# Antibody substitutions against a HalOD1 output domain

A phenylalanine flanked by aspartates and glutamates marked this site on the HalOD1 output domain-containing protein from Natronomonas. It lay in an acidic loop, with the hydrophobic side chains of the N-terminal helix nearby. All structures and binding effects described here were predicted computationally, with no experimental measurements.

Target sequence: MTFLLTLIEAIAMAEDKEPDELDLFLEDHISTEAIQHLDDHDSESWMLQFELPSHTVQIAGDGTILIDGDDEQSTD

Starting antibody Fv: VH: EVQLVQSGAEVKKPGESLKISCKGSGYTFTSYWIGWVRQMPGKGLEWMGIINPDDSDTRYSPSFQGQVTISADKSISTAYLQWSSLKASDTAMYYCARIAPLTGRGFFWGQGTLVTVSS VL: DIQMTQSPSSLSASVGDRVTITCRASQSIDKLLNWYQQKPGKAPKLLIYAASSLQSGVPSRFSGSGSGTDFTLTISSLQPEDFATYYCQQSLTSLLTFGQGTKVEVK

Predicted starting complex, target first:
Amino acid sequence: MTFLLTLIEAIAMAEDKEPDELDLFLEDHISTEAIQHLDDHDSESWMLQFELPSHTVQIAGDGTILIDGDDEQSTD
Amino acid sequence: EVQLVQSGAEVKKPGESLKISCKGSGYTFTSYWIGWVRQMPGKGLEWMGIINPDDSDTRYSPSFQGQVTISADKSISTAYLQWSSLKASDTAMYYCARIAPLTGRGFFWGQGTLVTVSS
Amino acid sequence: DIQMTQSPSSLSASVGDRVTITCRASQSIDKLLNWYQQKPGKAPKLLIYAASSLQSGVPSRFSGSGSGTDFTLTISSLQPEDFATYYCQQSLTSLLTFGQGTKVEVK
């Protein structure tokens, strides 16, 4: 249940910043509750894509996180 | 050195207006949000709301929506909390804090402004 | 809105004691939780962010754990300067809700 923190860290890494330096709320761009429900799902055969102001984010049920197509971090 | 300096203590009567301030220095003011926190005498911390000083995007806790106005003047690196008509129940200590939005981390705080509202 | 409930409301402890404070969120907040310490007449001081990350300058006797809805702040060996009130705060949403606080008092 740490998927959202991992995502935050991946976004910060893609911007070459510390998480504290990012001027955004995830809730403005994607339902964090929906992400948590997907992460809790029995099947890992899903992928979700959404947009941030400067990035395209892809997340997958196997824990993969891609920012603009780059593998920044994976949930384990 | 990052600092948030708040305006001085206020003693007011019910029905009066008030605007208190929080001036940020030592950092780029528009890069962080400013949050306001109320602490009534002997009580806990209550989140009031936050503002992005760059575009004035302002978000209130439901308990404070319509009760106060949060604003900022980025040209002088200052955020404000104001009441149009004070009540005795507004007696409290008020803090501002610099907020990192993504983590909600409040590492830098103002010293507090004590507001006393009494007859 | 996310409600944050701390337990206990207060506790009495002696220097050297291990102190544990809990915080429960009304819905999952992942690890997006902060802990603050506040002493009378002072602004709150950030201790822990992201549930378990120790803020710079905070003594290592402070630690945080948990994810989802249940979180714990632990002081491994209470020091005289640790008598204070402790607050959790959810940081998942821009409402940044505080718990009601836990007062740690001298026994």
């Amino acid at each position: 249940m740490t998927f959202l923190l991992t995502l935050i860290e991946a976004i910060a890494m893609a911007e070459d910043k510390e998480p504290d330096e990012l001027d955004l709320f995830l809730e403005d761009h994607i339902s964090t509750e929906a992400i948590q429900h997907l992460d809790d799902h029995d099947s890992e055969s899903w992928m979700l894509q959404f947009e941030l102001p400067s990035h395209t984010v892809q997340i997958a049920g196997d824990g993969t996180i891609l920012i603009d197509g780059d593998d920044e971090q994976s949930t384990d | 050195e990052v600092q948030l300096v708040q305006s001085g203590a206020e003693v007011k009567k019910p029905g009066e207006s008030l605007k208190i301030s929080c001036k940020g220095s030592g950092y780029t003011f528009t890069s962080y949000w400013i949050g306001w926190v109320r602490q009534m005498p002997g009580k806990g911390l209550e989140w009031m709301g936050i503002i992005n000083p760059d575009d004035s995007d302002t978000r209130y806790s439901p308990s404070f929506q319509g009760q106060v106005t949060i604003s900022a003047d980025k040209s002088i690196s200052t955020a404000y909390l104001q009441w149009s008509s004070l009540k005795a129940s507004d007696t409290a200590m008020y803090y501002c804090a610099r907020i990192a939005p993504l983590t909600g981390r409040g590492f830098f705080w103002g010293q507090g402004t004590l507001v006393t509202v009494s007859s | 809105d996310i409600q944050m409930t701390q337990s206990p409301s207060s506790l009495s402890a002696s220097v050297g004691d291990r102190v544990t404070i809990t915080c429960r969120a009304s819905q999952s907040i992942d690890k997006l939780l902060n802990w603050y310490q506040q002493k009378p007449g002072k602004a709150p001081k950030l201790l822990i962010y992201a549930a378990s990350s120790l803020q710079s300058g905070v003594p290592s006797r402070f630690s945080g754990s948990g994810s989802g809805t249940d979180f714990t702040l632990t002081i491994s060996s209470l020091q005289p300067e640790d008598f204070a009130t402790y607050y959790c705060q959810q940081s998942l949403t821009s409402l940044l809700t505080f718990g009601q606080g836990t007062k740690v008092e001298v026994k």

Numbering is sequential along each chain. HC and LC mark the antibody's heavy and light chains, and residues without either label belong to the target.

In the starting model, the HC faced the acidic loop, with HC W33 and HC P101 against F25 and HC R105 paired with D20. The LC met the N-terminal helix and, farther along, T32 and Q36. Each design was made from and compared with the baseline, the best design up to that point.

## HC L102W

HC L102, in CDR-H3, lay against the hydrophobic I8, L22 and L24. With tryptophan in its place, the design ranked worse. No reliable pose emerged, but the indole may have been too bulky for the space among those side chains. The starting antibody remained the baseline.

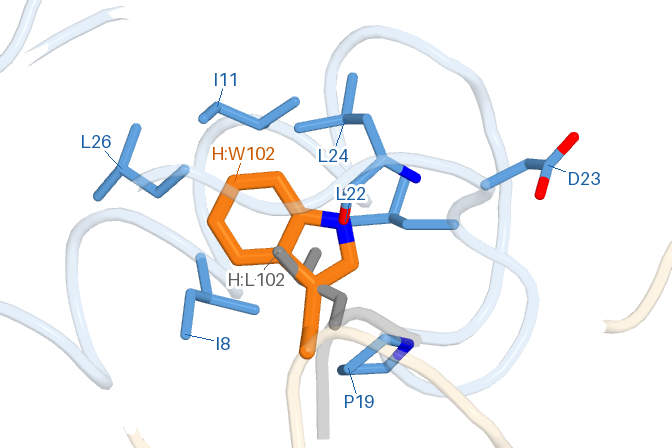
HC L102W near I8, P19, L22 and L24, with the old side chain in gray, the new one in orange and target residues in blue. Here and below, any dashes link polar atoms that lie close in one sampled model; a bond that most other predictions lack is treated as absent in the text.

## HC R105E/G106R

HC R105 formed a salt bridge with D20, while its CDR-H3 neighbor HC G106 had no steady target contact. Predicted affinity increased, and this pair of substitutions was carried forward.

The new HC R106 formed salt bridges with both D20 and E21. That plausibly outweighed the like charge that HC E105 brought close to D20, along with the loss of HC T103's hydrogen bond to D20 and HC R59's contact with F25. Neither substitution was tested alone.

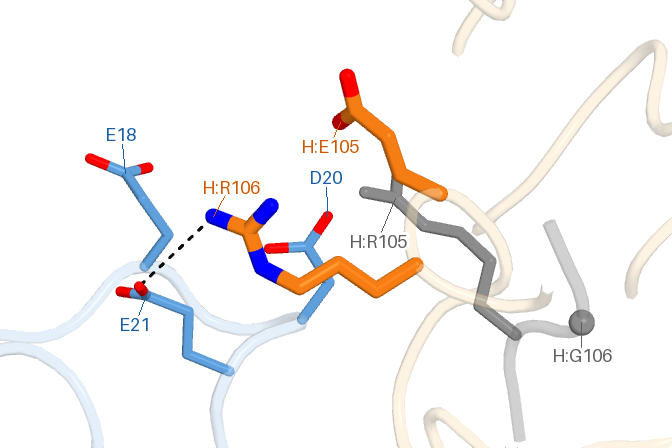
HC R105E/G106R with E18, D20 and E21, the old binder superimposed on the new pose.

## HC S31D with LC L32D

HC S31, in CDR-H1, only grazed D23, and LC L32, in CDR-L1, rested on I8. The two aspartates were computed to be strongly unfavorable and were dropped. The complex could not be modelled with confidence. One added negative charge near the acidic loop and the other put a carboxylate against a hydrophobic surface, so either could have been responsible.

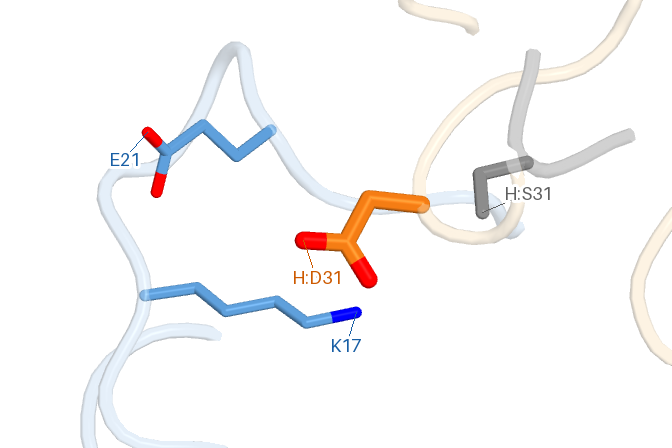
HC S31D with target residues K17 and E21.

## HC W33Y

HC W33, in CDR-H1, hydrogen-bonded to the D23 backbone and leaned against F25. Predicted affinity decreased sharply with tyrosine, so tryptophan stayed. There was no dependable pose to inspect. Tyrosine has a smaller ring and carries its donor in a different place, so it probably could not serve both partners as well as the indole did.

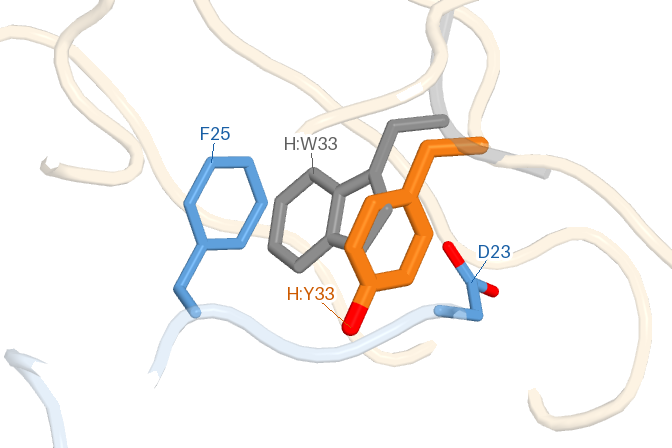
HC W33Y beside D23 and F25.

## HC L102A

In this baseline, HC L102 touched I8 and L24. Trimming it to alanine left the ranking essentially unchanged, and leucine was retained. The alanine touched L22 instead, and HC W33 gained a hydrogen bond to D23. Together with the tryptophan result, this suggested that the position had limited room but contributed little through leucine's own contacts.

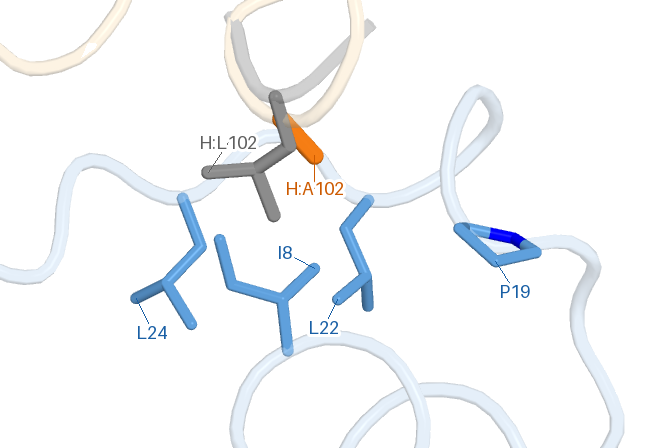
HC L102A among I8, P19, L22 and L24.

## HC P101I with LC S94V

HC P101, in CDR-H3, sat against D23 and F25, and LC S94, in CDR-L3, also touched F25. The predicted effect was strongly negative, and neither substitution was kept. No convincing pose was found. Two beta-branched side chains may have crowded F25, or removing proline may have loosened CDR-H3.

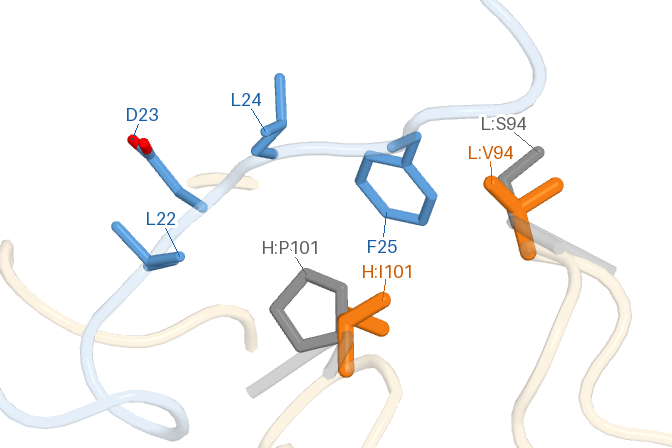
HC P101I and LC S94V around L22, D23, L24 and F25.

## LC L92K

LC L92, in CDR-L3, made a packing contact with T32. The lysine design ranked far worse and was set aside. Its pose was too uncertain to interpret, but a charged amine may have been costly to bury against T32, even on so acidic a target.

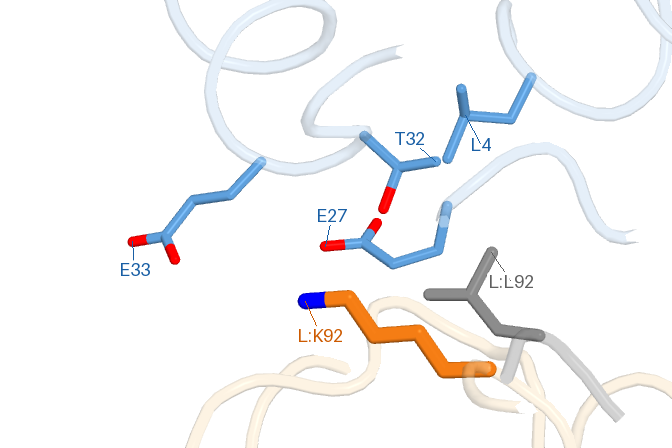
LC L92K with L4, E27, T32 and E33.

## HC R59N/R106H

HC R59, in CDR-H2, formed a salt bridge with D28, and HC R106 did the same with D20 and E21. Replacing both caused a large decrease in predicted affinity, so the arginines remained. The model gave no trustworthy pose. Asparagine and histidine are shorter and largely uncharged, and presumably could not maintain those ion pairs, though the cost could not be divided between them.

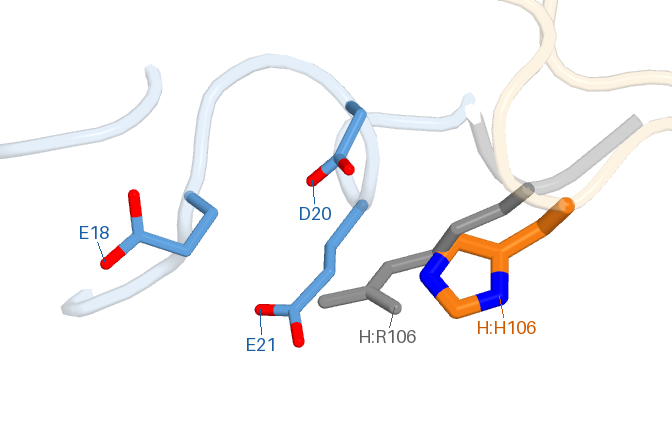
HC R106H with E18, D20 and E21.

## LC K31A

LC K31, in CDR-L1, lay against T2 and L5 without forming a salt bridge. Alanine was computed to be favorable and entered the baseline.

It kept both contacts, and LC L32 now reached L5, although LC D30 lost its hydrogen bond to the L5 backbone. A methyl group apparently sufficed here. Removing a positive charge from beside the helix's N-terminus, which is itself partially positive, may also have helped.

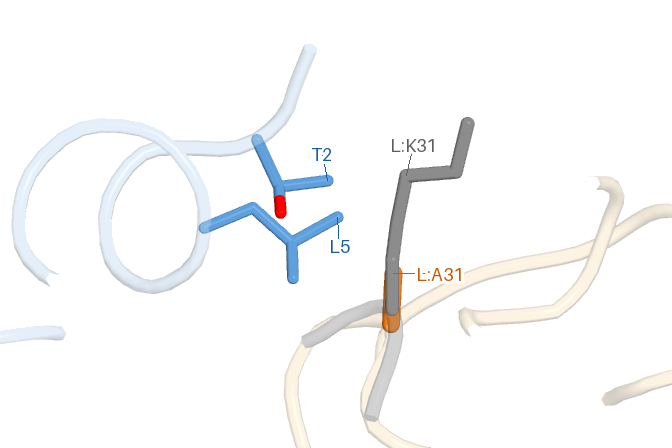
LC K31A next to T2 and L5.

## HC Y32D with LC L96R

HC Y32, in CDR-H1, brushed D20 and E21, while LC L96, in CDR-L3, made no consistent target contact. This design ranked better and became the baseline.

Neither new side chain held a steady contact with the target, so the contacts offered no direct explanation. Elsewhere, HC P101 gained L22 and L24, HC W33 gained a hydrogen bond to D23, and the HC E105 carboxylate no longer crowded D20, while LC L32 lost L5. An indirect adjustment of the loops was one possibility.

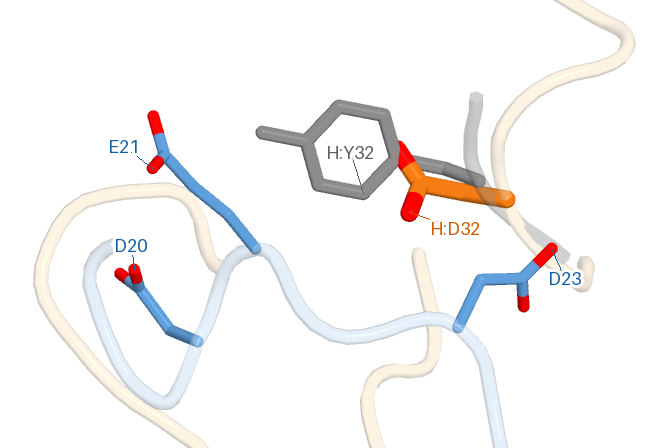
HC Y32D with D20, E21 and D23.

## HC I99F/E105R

At the base of CDR-H3, HC I99 had no steady target contact, and HC E105 hydrogen-bonded to D20 through its backbone. The predicted effect was positive, and both substitutions were adopted.

HC F99 reached F25, and the restored HC R105 formed salt bridges with E18 and D20 while keeping the backbone bond. The surrounding loop contacts shifted, with HC L102 exchanging I8 for D20. Aromatic packing and better charge matching were both plausible contributors. The result also suggested that the earlier gain had not required glutamate at HC position 105.

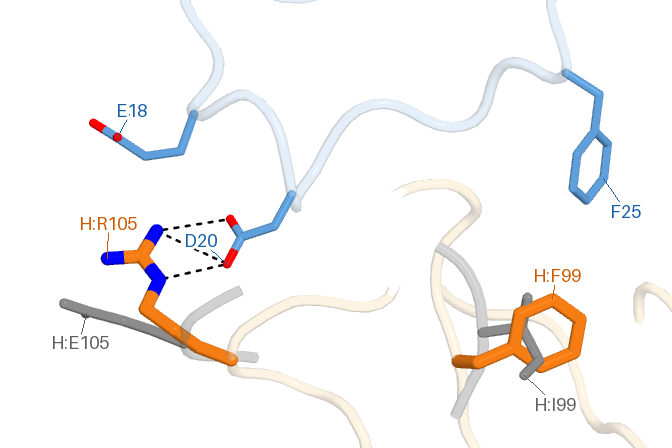
HC I99F/E105R with E18, D20 and F25.

## HC G104R with LC D30R

HC G104, in CDR-H3, scarcely contacted D20. LC D30, in CDR-L1, touched T2 and L4 and hydrogen-bonded to T2 and the backbone of L4 and L5. With arginine at both positions, predicted affinity decreased steeply, and the baseline stood.

No pose was well supported. Aspartate suits the exposed amides at the start of a helix, and arginine cannot accept those hydrogen bonds. Losing that cap was a likely cause, but replacing the glycine could also have strained CDR-H3.

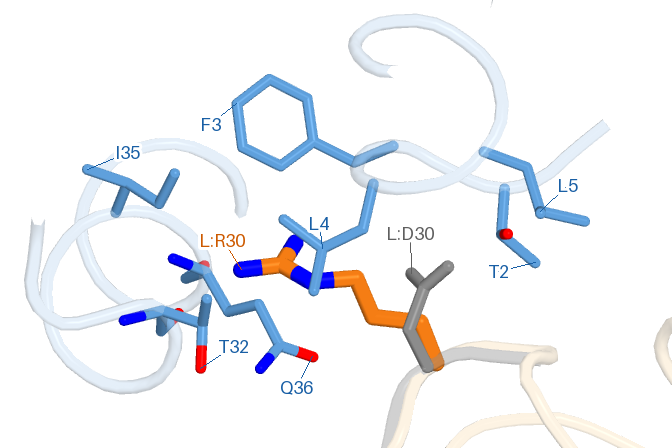
LC D30R with T2, F3, L4 and L5, the variant superimposed on the earlier design's pose.

## LC L92Y

LC L92 still contacted only T32. Tyrosine was computed to be about neutral and was not carried forward.

It spread across L4, T32, E33 and Q36, hydrogen-bonding to T32, Q36 and the E33 backbone. HC R59 also gained a salt bridge with E27, while LC D30 lost its hydrogen bond to T2. The richer contacts brought no clear predicted gain, perhaps because exposed hydrogen bonds largely replace bonds to water. With lysine in mind, the position seemed more tolerant of bulk than of positive charge.

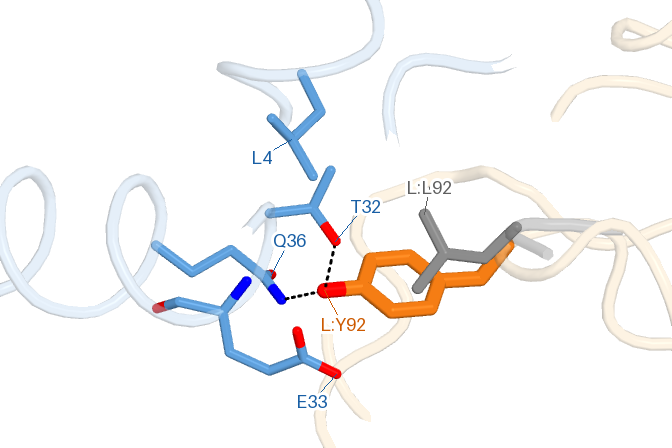
LC L92Y against L4, T32, E33 and Q36.

## HC W33Y/F99S

HC W33 and HC F99 both lay against F25, and the tryptophan also hydrogen-bonded to D23. The design ranked much worse and was discarded.

HC Y33 kept a hydrogen bond to D23 and touched F25, but HC S99 made no steady contact, and HC I50 lost F25 too. Thinner packing around that ring was a likely cause. Since HC W33Y alone had already been strongly unfavorable, the serine's share was unclear.

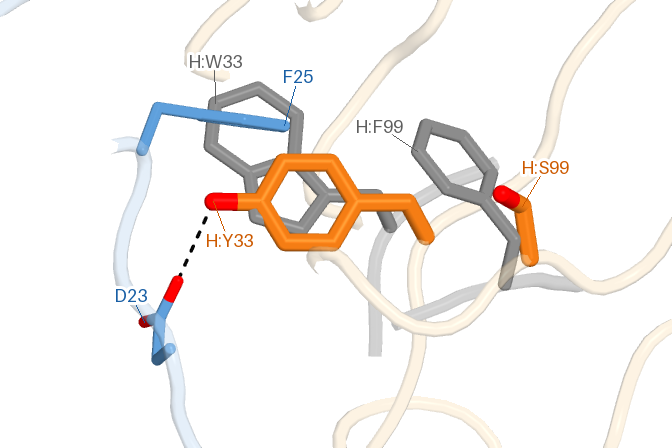
HC W33Y/F99S beside D23 and F25.

## HC F99P/G104S

HC F99 contacted F25, while HC G104 sat at the fringe of D20. This pair was computed to be highly unfavorable, leaving the baseline unchanged.

HC P99 lost steady target contact, and HC S104 still only skimmed D20. HC P101 gave up D23, L24 and F25 and touched D20 instead. Both substitutions restrict the backbone, so either could have reshaped CDR-H3 and drawn it away from F25.

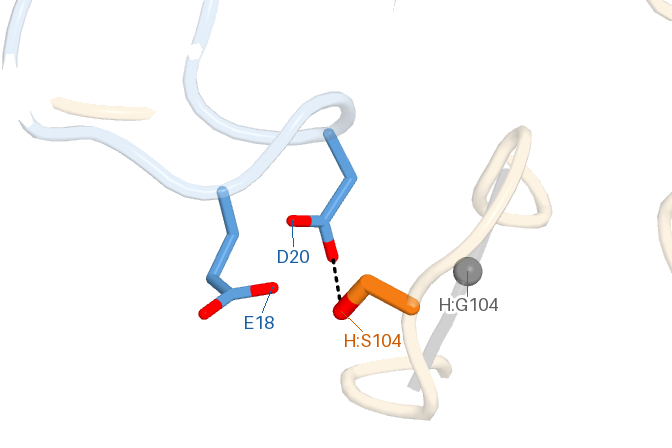
HC G104S with E18 and D20, the old binder superimposed on the new pose.

## The final design

The best design was the one produced by HC I99F/E105R. It ranked far better than the start and had a confidently predicted interface. It carried HC Y32D/I99F/G106R and LC K31A/L96R, with HC R105 back to its original identity.

Final antibody Fv: VH: EVQLVQSGAEVKKPGESLKISCKGSGYTFTSDWIGWVRQMPGKGLEWMGIINPDDSDTRYSPSFQGQVTISADKSISTAYLQWSSLKASDTAMYYCARFAPLTGRRFFWGQGTLVTVSS VL: DIQMTQSPSSLSASVGDRVTITCRASQSIDALLNWYQQKPGKAPKLLIYAASSLQSGVPSRFSGSGSGTDFTLTISSLQPEDFATYYCQQSLTSLRTFGQGTKVEVK

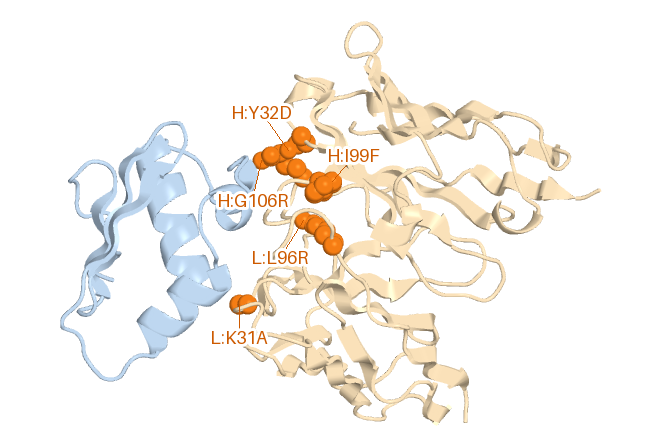
The final complex, with the target in pale blue, the binder in pale orange and side chains that differ from the start as orange spheres.

## What this target wants from a binder

The predictions favored a close, largely hydrophobic enclosure for F25, built from HC W33, HC I50, HC F99 and HC P101, with LC S94 alongside. Tryptophan at HC 33, which also hydrogen-bonded to D23, had the clearest individual support.

They also favored arginines facing the carboxylates: HC R59 at D28, HC R105 at E18 and D20, and HC R106 beside E21, although the last made only a packing contact in the final model. At the N-terminal helix, the preferred arrangement was a hydrogen-bond acceptor at LC 30, a small nonpolar side chain at LC 31 and a hydrophobic one at LC 32.

The predictions argued against tyrosine at HC 33, tryptophan at HC 102 and lysine at LC 92. More tentatively, because these were only tested in pairs, they discouraged replacing HC P101, HC G104 or LC D30, or putting a carboxylate against I8. Positive charge appeared useful where it could reach an acidic partner, and extra contacts alone did not ensure higher predicted affinity.